Side-chain swaps in a minibinder against a Nitrospira Mur ligase domain protein

The target was the Mur ligase N-terminal catalytic domain-containing protein from Nitrospira sp.

Target sequence, possibly a single domain: MARDPLTVTQLLAALHGQVEVQEQRGDVNRPVHGIADDSRAVTGGSLFVAVKGERVDGHDFIEQAIKAGAGAVIAQAAVASGSVPFVRVADSRKALGLLGSRFYGDPSARLKKSSA

Starting minibinder: MKEFLAEYGLTEEEFDDIIETLRPFVARLKKQGFSEINVKNAIRTPLVTVFDVPYVDSKLVQLVYRVASQ

Modelled complex:
């Protein structure tokens, strides 16, 4: 049975008690069709999460992600987001994991994790 | 293979653990009707956040997708 796509608002509920939402701009009641942390992997209606990686900082690619069709942006720094909804969070890498698990399901159900 | 994985900071054992975890996940996503690009995006997230792979690019994601799909 096909399910209605989750909205950004519904996905943000996964952050409650785990990652602080510090700022929210725009209408976050729009559907999410994918989650991407790489602007080159953004498809129409994707939620782009800007994560600072070892080699690149995803914050530098927010404009590219919007141009590629991102419907909303989550970031750790205050940045220009143009006309798309924007959510600033305390820890965008942790947010990426929580949002991905909510959206795609938990891939690590059988994985032994060293997390506390 | 071993030399390729080393560029990403992965041992063969770590890669095997990743595949074992992700194979049923990939199968489930495909059954739900997710496109290949959406399945690859879904793979990227746990590689970064669960397995803490220090460097993830499209080549690694493609390999994981291909092997986990077998």
């Amino acid at each position: 049975m096909a399910r209605d796509p989750l909205t950004v608002t519904q996905l943000l509920a996964a952050l409650h008690g785990q990652v602080e939402v510090q700022e929210q701009r725009g209408d976050v009641n729009r559907p999410v069709h994918g989650i991407a942390d790489d602007s080159r992997a953004v498809t129409g209606g994707s939620l782009f999460v800007a994560v600072k990686g070892e080699r690149v900082d995803g914050h530098d690619f927010i404009e590219q992600a919007i141009k590629a069709g991102a419907g909303a942006v989550i970031a750790q720094a205050a940045v220009a987001s143009g006309s798309v909804p924007f959510v600033r969070v305390a820890d965008s890498r942790k947010a990426l994991g929580l949002l991905g698990s909510r959206f795609y399901g938990d891939p690590s159900a059988r994985l032994k994790k060293s997390s506390a | 293979m071993k030399e390729f994985l080393a560029e990403y900071g992965l041992t063969e054992e770590e890669f095997d653990d990743i595949i074992e975890t992700l194979r049923p996940f990939v199968a489930r996503l495909k059954k739900q009707g997710f496109s290949e690009i959406n399945v690859k995006n879904a793979i990227r997230t746990p590689l970064v956040t669960v397995f803490d792979v220090p460097y993830v690019d499209s080549k690694l994601v493609q390999l994981v997708y291909r092997v986990a799909s077998q």

All structures and binding effects described here were predicted by computation, and none was measured in an experiment.

The first candidate, T45I in the binder's third helix, was predicted to improve binding greatly. Thr45 had rested against the target's Leu96, whereas isoleucine also reached Ile35, Gly100 and Tyr104. Nearby, binder Asn38 gained a hydrogen bond and packing with target Tyr104, and binder Arg44 settled against target Asp37. Trading a hydroxyl for a larger hydrocarbon group probably suited this mostly nonpolar patch. The swap was carried forward.

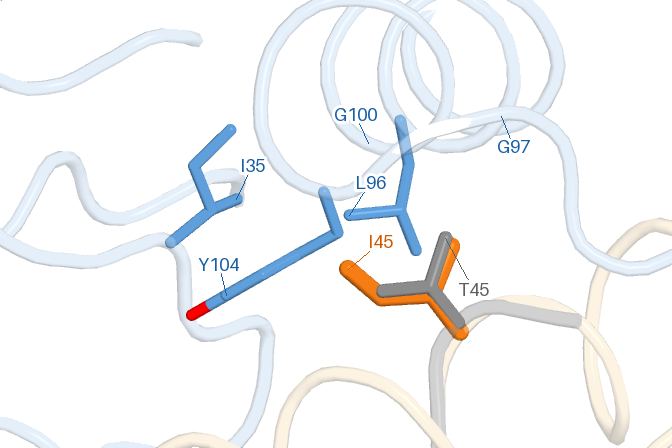
T45I, with the old side chain in gray, the new one in orange, and target Ile35, Leu96, Gly97, Gly100 and Tyr104 in blue. Throughout, dashed lines are the polar contacts of just the one model drawn; the text follows the consensus of the predictions, so the two can differ.

A candidate combining L22Y in helix 2, A42M and R44K in helix 3, and D52L in the following loop ranked far lower than the best design so far and was dropped. Beforehand, binder Leu22 had grazed target Pro107, Ala42 had sat against target Tyr104, and Arg44 and Asp52 had formed salt bridges with target Asp37 and Arg93, respectively. The variant could not be placed reliably on the target, so its contacts were unknown. Methionine may have crowded Tyr104, but no single swap could be blamed.

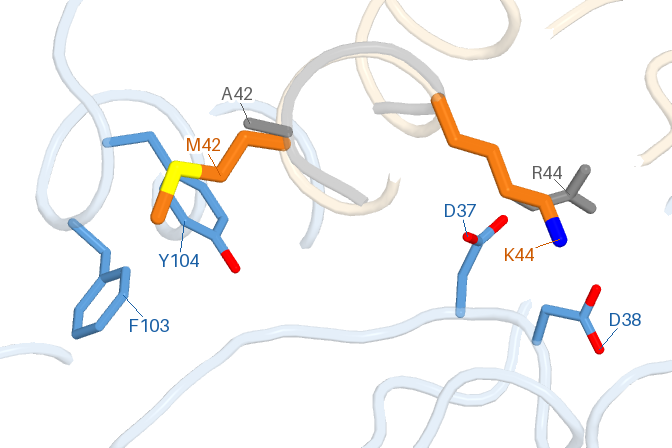
A42M and R44K laid onto the earlier design's pose, with target Asp37, Asp38, Phe103 and Tyr104.

N38R, in helix 3, was predicted to impair binding. Asn38 had hydrogen bonded to the target's His33 backbone and to Tyr104, while also lying against that ring. Arginine only brushed target His33 and Phe103, and binder Phe34 lost its packing with Phe103. A salt bridge gained between binder Arg44 and target Asp38 did not compensate. The short amide seemed to fit a spacing that the long, charged side chain could not, and Asn38 stayed.

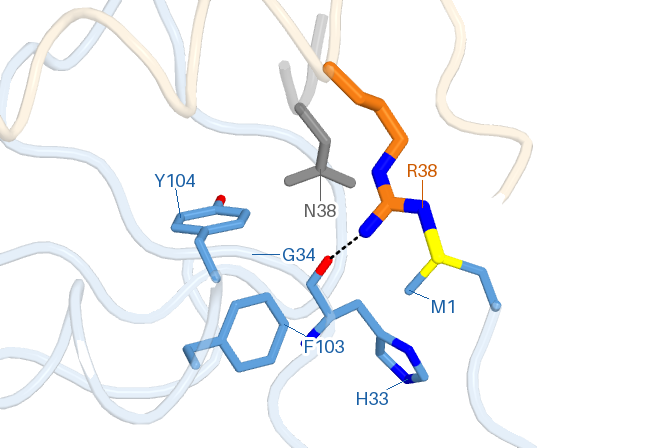
N38R beside target His33, Phe103 and Tyr104.

In helix 2, F25Y was predicted to be tolerated, with no clear gain. Phe25 already lay across the target's Tyr104, Asp106 and Pro107. Tyrosine kept those contacts and added packing and a hydrogen bond with the backbone of target Gly105. The new bond may only have repaid the cost of taking the hydroxyl out of water. Phenylalanine was retained.

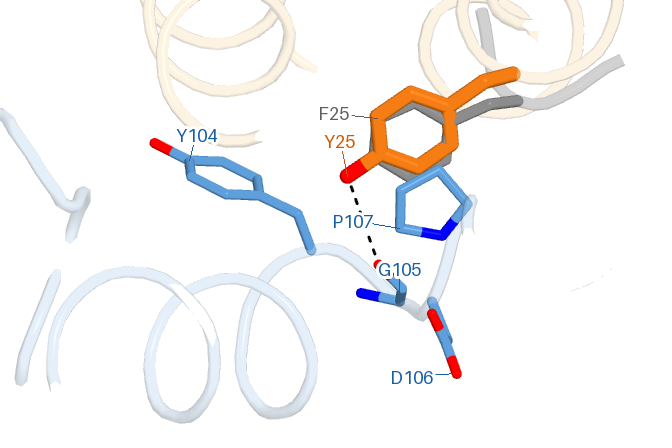
F25Y with target Tyr104, Gly105, Asp106 and Pro107.

The loop swap D52Y ranked about level with the best design so far and was not adopted. It removed the salt bridge to target Arg93, and the tyrosine found no lasting partner. That ion pair apparently contributed little, as is common where water competes for both charges.

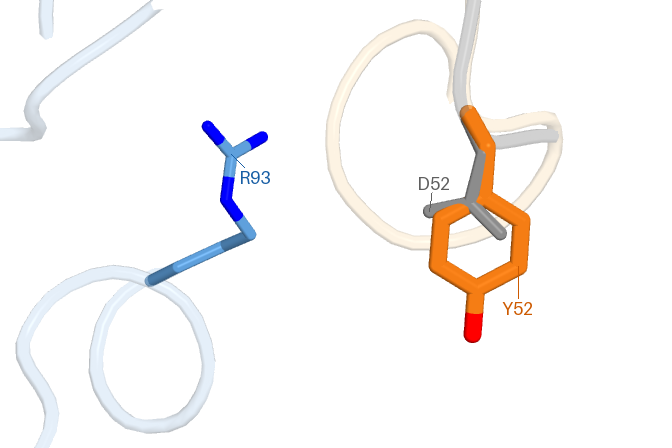
D52Y near target Arg93.

V48I, in helix 3, was predicted to be advantageous and was kept. Valine and isoleucine made the same backbone hydrogen bond with target Arg93. Elsewhere, binder Arg28 gained a hydrogen bond to the backbone of target Ala109, while binder Arg44 lost its packing against target Asp37. Isoleucine generally suits a helix better than valine, which may have helped, but the contacts at position 48 did not explain the gain.

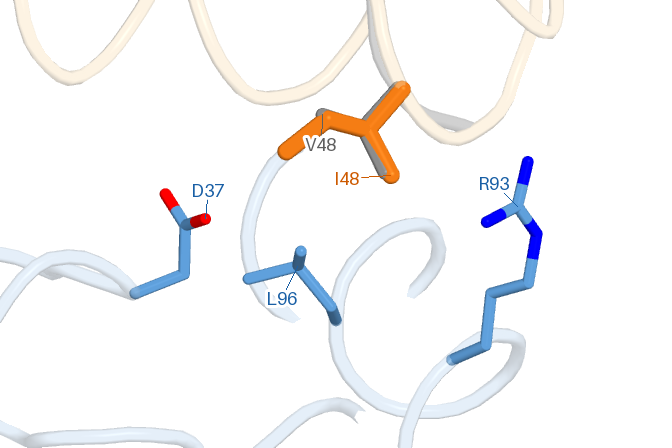
V48I with target Asp37, Arg93 and Leu96.

Reversing a charge in helix 2 with E20K left predicted binding about unchanged. Glu20 had made a backbone hydrogen bond with target Arg110, which lysine merely skimmed. The bond seemed dispensable, and the swap was set aside.

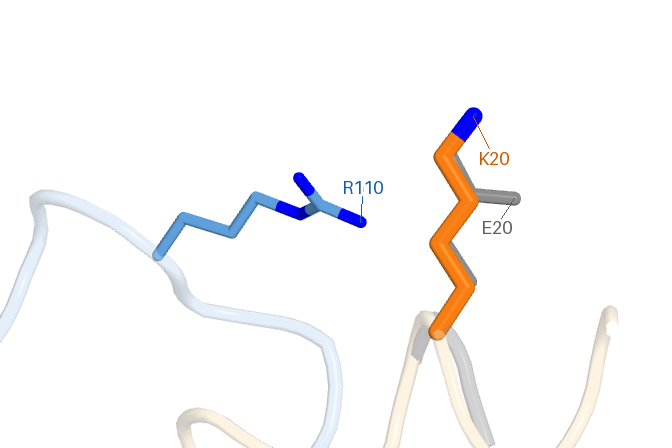
E20K near target Arg110.

I48Y was predicted to be severely damaging. Tyrosine preserved the backbone hydrogen bond with target Arg93 and added packing against Arg93 and Leu96. However, binder Ile45 lost contact with target Ile35, binder Thr49 came away from target Leu96, and binder Arg28 lost its bond to target Ala109. The bulky ring probably made its own contacts at the expense of its neighbors' fit. Ile48 remained.

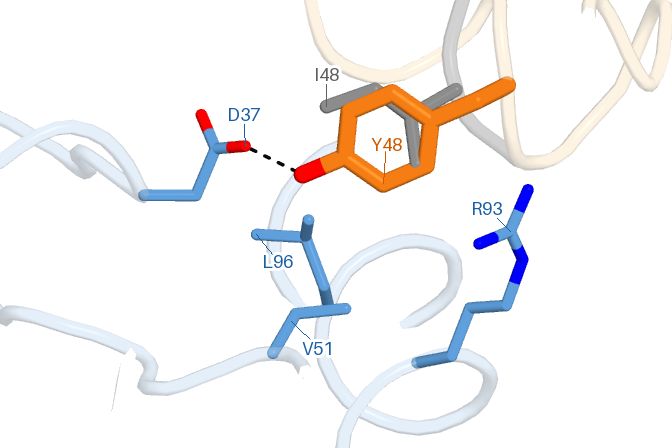
I48Y among target Asp37, Val51, Arg93 and Leu96.

The candidate with K31E, in helix 2, ranked neither clearly higher nor lower and was not kept. Neither side chain engaged the target steadily, which probably made the charge unimportant. The bond from binder Arg28 to target Ala109 disappeared here too, suggesting that it mattered little on its own.

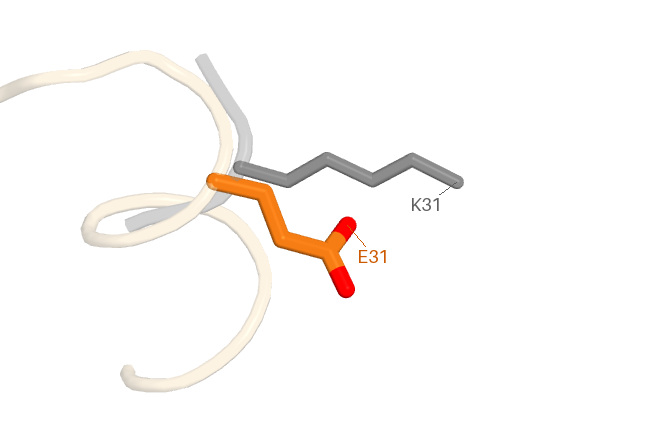
K31E, with no target residue close enough to be drawn.

Together, M1D at the N-terminus, V50H in helix 3, and V67E and S69Q in helix 4 were predicted to improve binding. Val50 had lightly touched target Pro107, the other replaced residues had no stable target contact, and none of the new ones made any. The contacts therefore offered no explanation. A more polar surface might have favored the binder's own fold, but the effects could not be separated. All four swaps were carried forward.

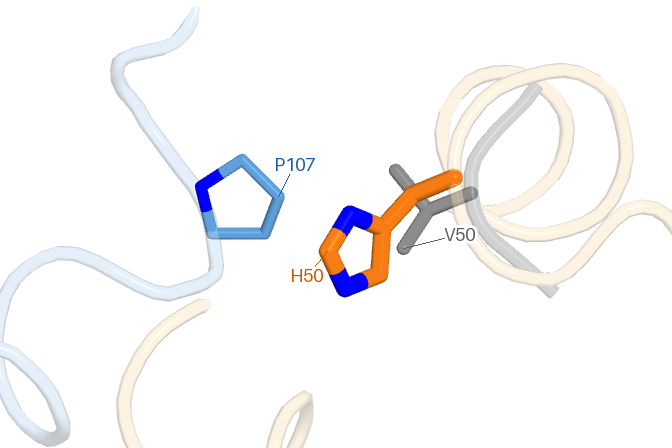
V50H near target Pro107.

P46A ranked higher and joined the best design so far. Like proline, alanine sat against target Pro107, so the differences lay elsewhere along helix 3. Binder Asn38 gained packing with target Tyr104, Asn41 a hydrogen bond to the target's Ile35 backbone, and Arg44 packing with target Asp37. In exchange, Asn41 lost contact with target Ala36, and Ile45 with target Gly100. Proline lacks the backbone NH used in helical hydrogen bonding, so alanine plausibly let this helix adopt a more regular shape.

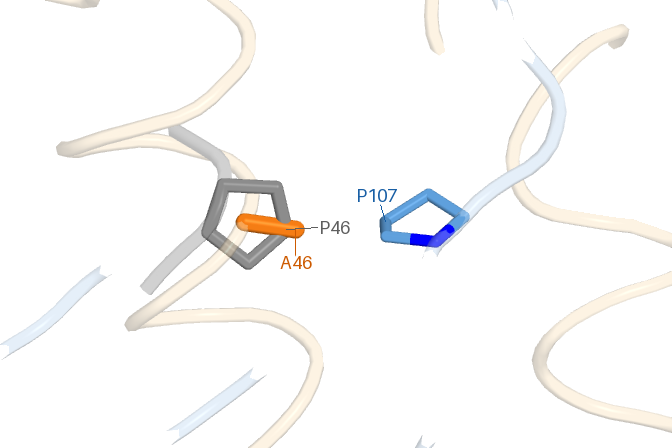
P46A beside target Pro107.

The conservative helix 2 swap R28K was predicted to be tolerated but brought no advantage. Arg28 was by then hydrogen bonded to the backbone of target Asp106. Lysine held no steady contact, while binder His50 gained packing with target Ser108. These changes may have been minor or may have offset each other, and arginine stayed.

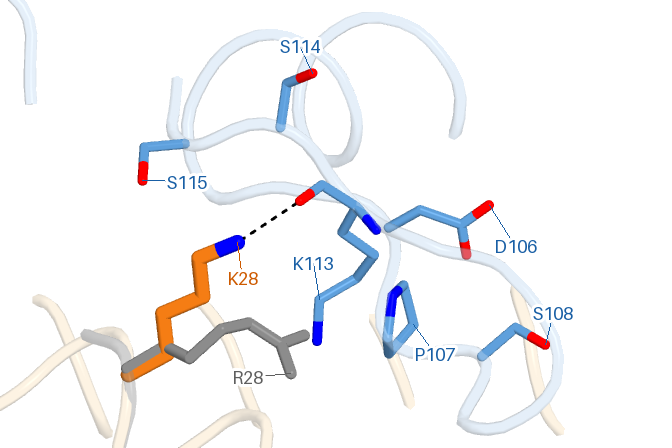
R28K with target Asp106, Pro107, Ser108 and Lys113.

With D52G, the ranking hardly moved. Both the salt bridge to target Arg93 and binder Ile48's backbone hydrogen bond to that residue were lost. Since a large tyrosine and now a glycine had each been accepted, position 52 appeared permissive. Aspartate was left in place.

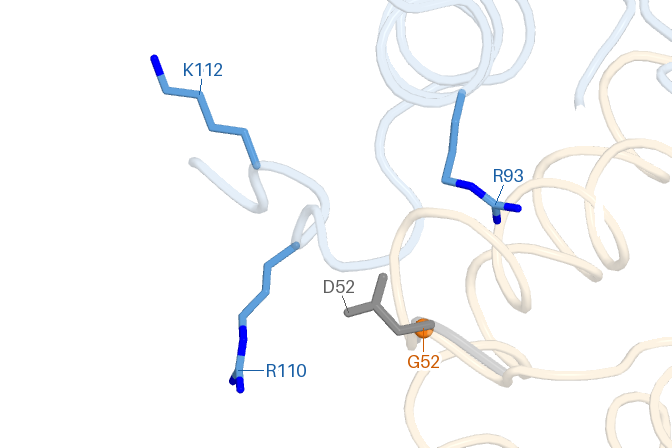
D52G with target Arg93, Arg110 and Lys112.

G33L, in the loop between helices 2 and 3, was predicted to be neutral and was not taken up. Neither residue had a persistent target contact. The salt bridge from binder Asp52 to target Arg93 dropped out, again at no evident cost.

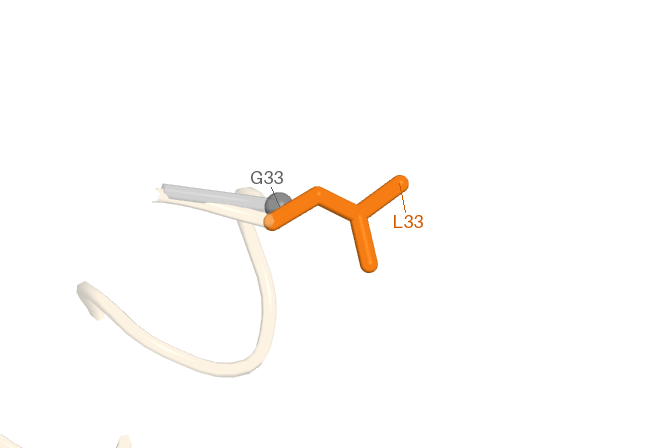
G33L, with no target residue near enough to show.

Y55K, in the loop after helix 3, ranked about the same as the best design so far. Tyr55 had leaned on target Arg55. Lysine made no stable contact, and binder Asp52 also lost its salt bridge. Aromatic rings often pair well with arginine, but this pairing seemed to add little. The swap was not kept.

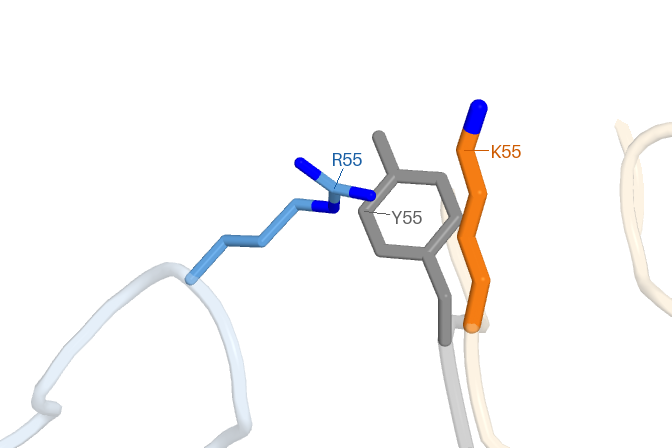
Y55K near target Arg55.

Next door, P54E was predicted to be tolerated, without benefit. Pro54 had rested against target Glu54, whereas the new glutamate made only a glancing contact. The like charges may have stayed far enough apart to avoid a penalty. Proline was retained.

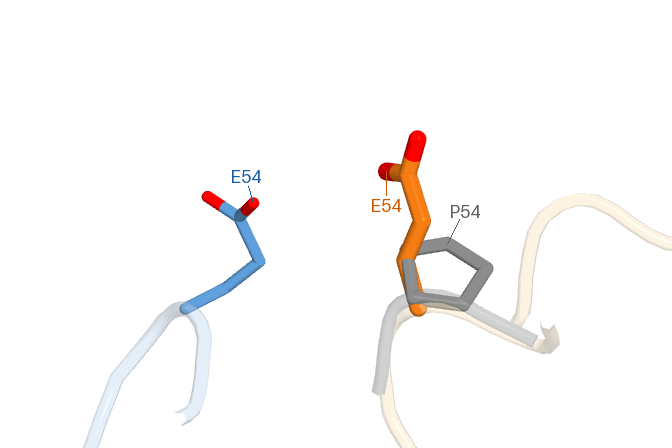
P54E near target Glu54.

Combining E13Q in helix 2 with N41V, I48W and F51Q in helix 3 was predicted to impair binding severely. Valine could not reproduce Asn41's hydrogen bonds to the backbone of target Ile35 and Ala41, and Trp48 only grazed target Arg93, without the earlier backbone bond. Gln13 had no steady partner, and Gln51 skimmed target Leu111 and Lys112. The binder shifted, losing its contacts from Thr21, Ile37 and Asn38 to target Ser108, Thr43 and His33, respectively, although His50 gained a hydrogen bond to target Ser101. The missing amide at 41 and the bulk at 48 were both plausible causes, the latter consistent with I48Y, but neither was isolated. The candidate was discarded.

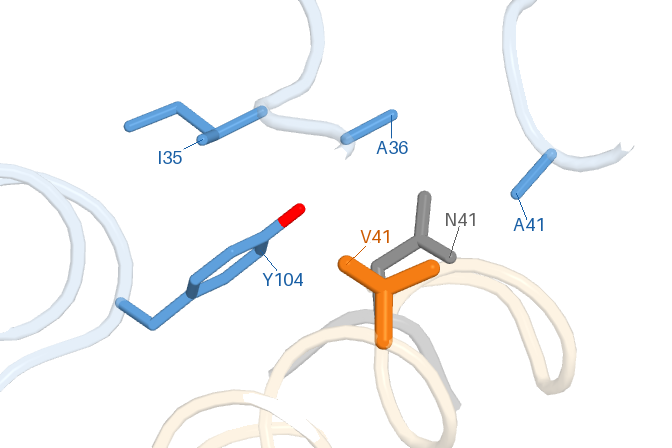
N41V with target Ile35, Ala36, Ala41 and Tyr104.

The candidate carrying F25L in helix 2 and A42S, I45L and H50R in helix 3 ranked far lower and was rejected. Phe25 had spanned the target from Tyr104 to Pro107, but leucine reached only Pro107, and binder Thr21 came away from target Ser108. The other positions kept their target partners: Tyr104 for Ser42, Pro107 for Arg50, and Ile35, Leu96 and Tyr104 for Leu45. Loss of the broad aromatic face was the most visible change, though a hydroxyl at 42, different branching at 45 or a charge at 50 could also have contributed.

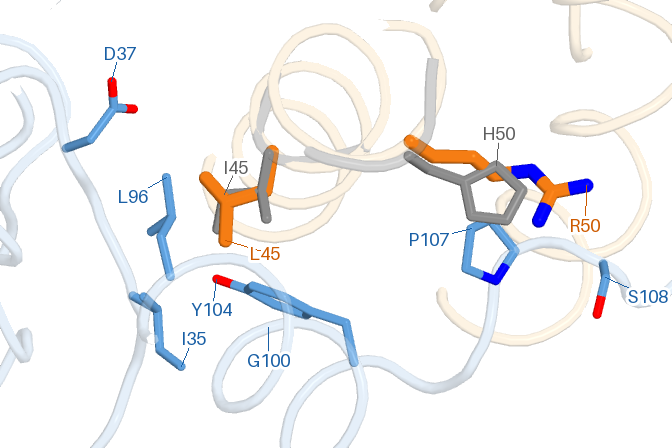
I45L and H50R with target Ile35, Leu96, Tyr104, Pro107 and Ser108.

R44L, in helix 3, was predicted to be damaging. Arg44 had lain against target Asp37 and Asp38 and formed a salt bridge with Asp37. Leucine kept only the packing with Asp37, which probably left these acidic residues without a complementary charge. Arginine was kept.

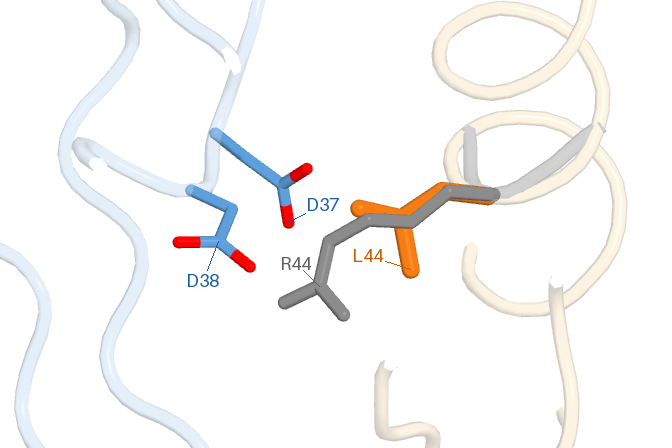
R44L beside target Asp37 and Asp38.

The best design overall carried M1D, T45I, P46A, V48I, V50H, V67E and S69Q, and it ranked far higher than the starting minibinder.

Final sequence: DKEFLAEYGLTEEEFDDIIETLRPFVARLKKQGFSEINVKNAIRIALITHFDVPYVDSKLVQLVYREAQQ

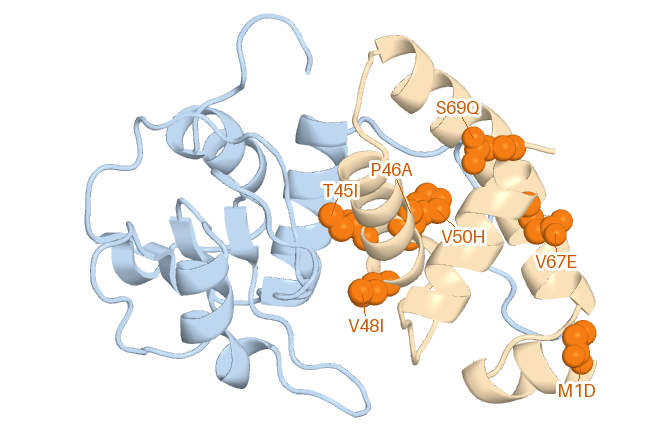
The final complex, with the target in pale blue, the binder in pale orange and the side chains that differ from the start as orange spheres.

The predictions favored a binder whose third helix covered the target's nonpolar patch of Ile35, Leu96 and Tyr104. Isoleucine at binder position 45 gave the clearest gain from a single swap, supported by alanine in place of proline at 46 and isoleucine in place of valine at 48. Alongside these, the preferred polar residues were Asn38, bonding to target His33 and Tyr104, and a positively charged Arg44 facing target Asp37 and Asp38. The favored design also kept an aromatic ring at 25 over target Tyr104 to Pro107, Asn41 against the target backbone and a small Ala42, though the evidence that these were needed came only from combined swaps.

The predictions argued against a bulky aromatic at binder position 48, arginine at 38 and leucine at 44. The single swaps tried at 20, 28, 31, 33, 52, 54 and 55 made little difference, even when they removed a salt bridge or hydrogen bond. Modelled binding appeared to depend most on a well-seated third helix, with aliphatic side chains sized to the nonpolar patch and matched polar partners beside it.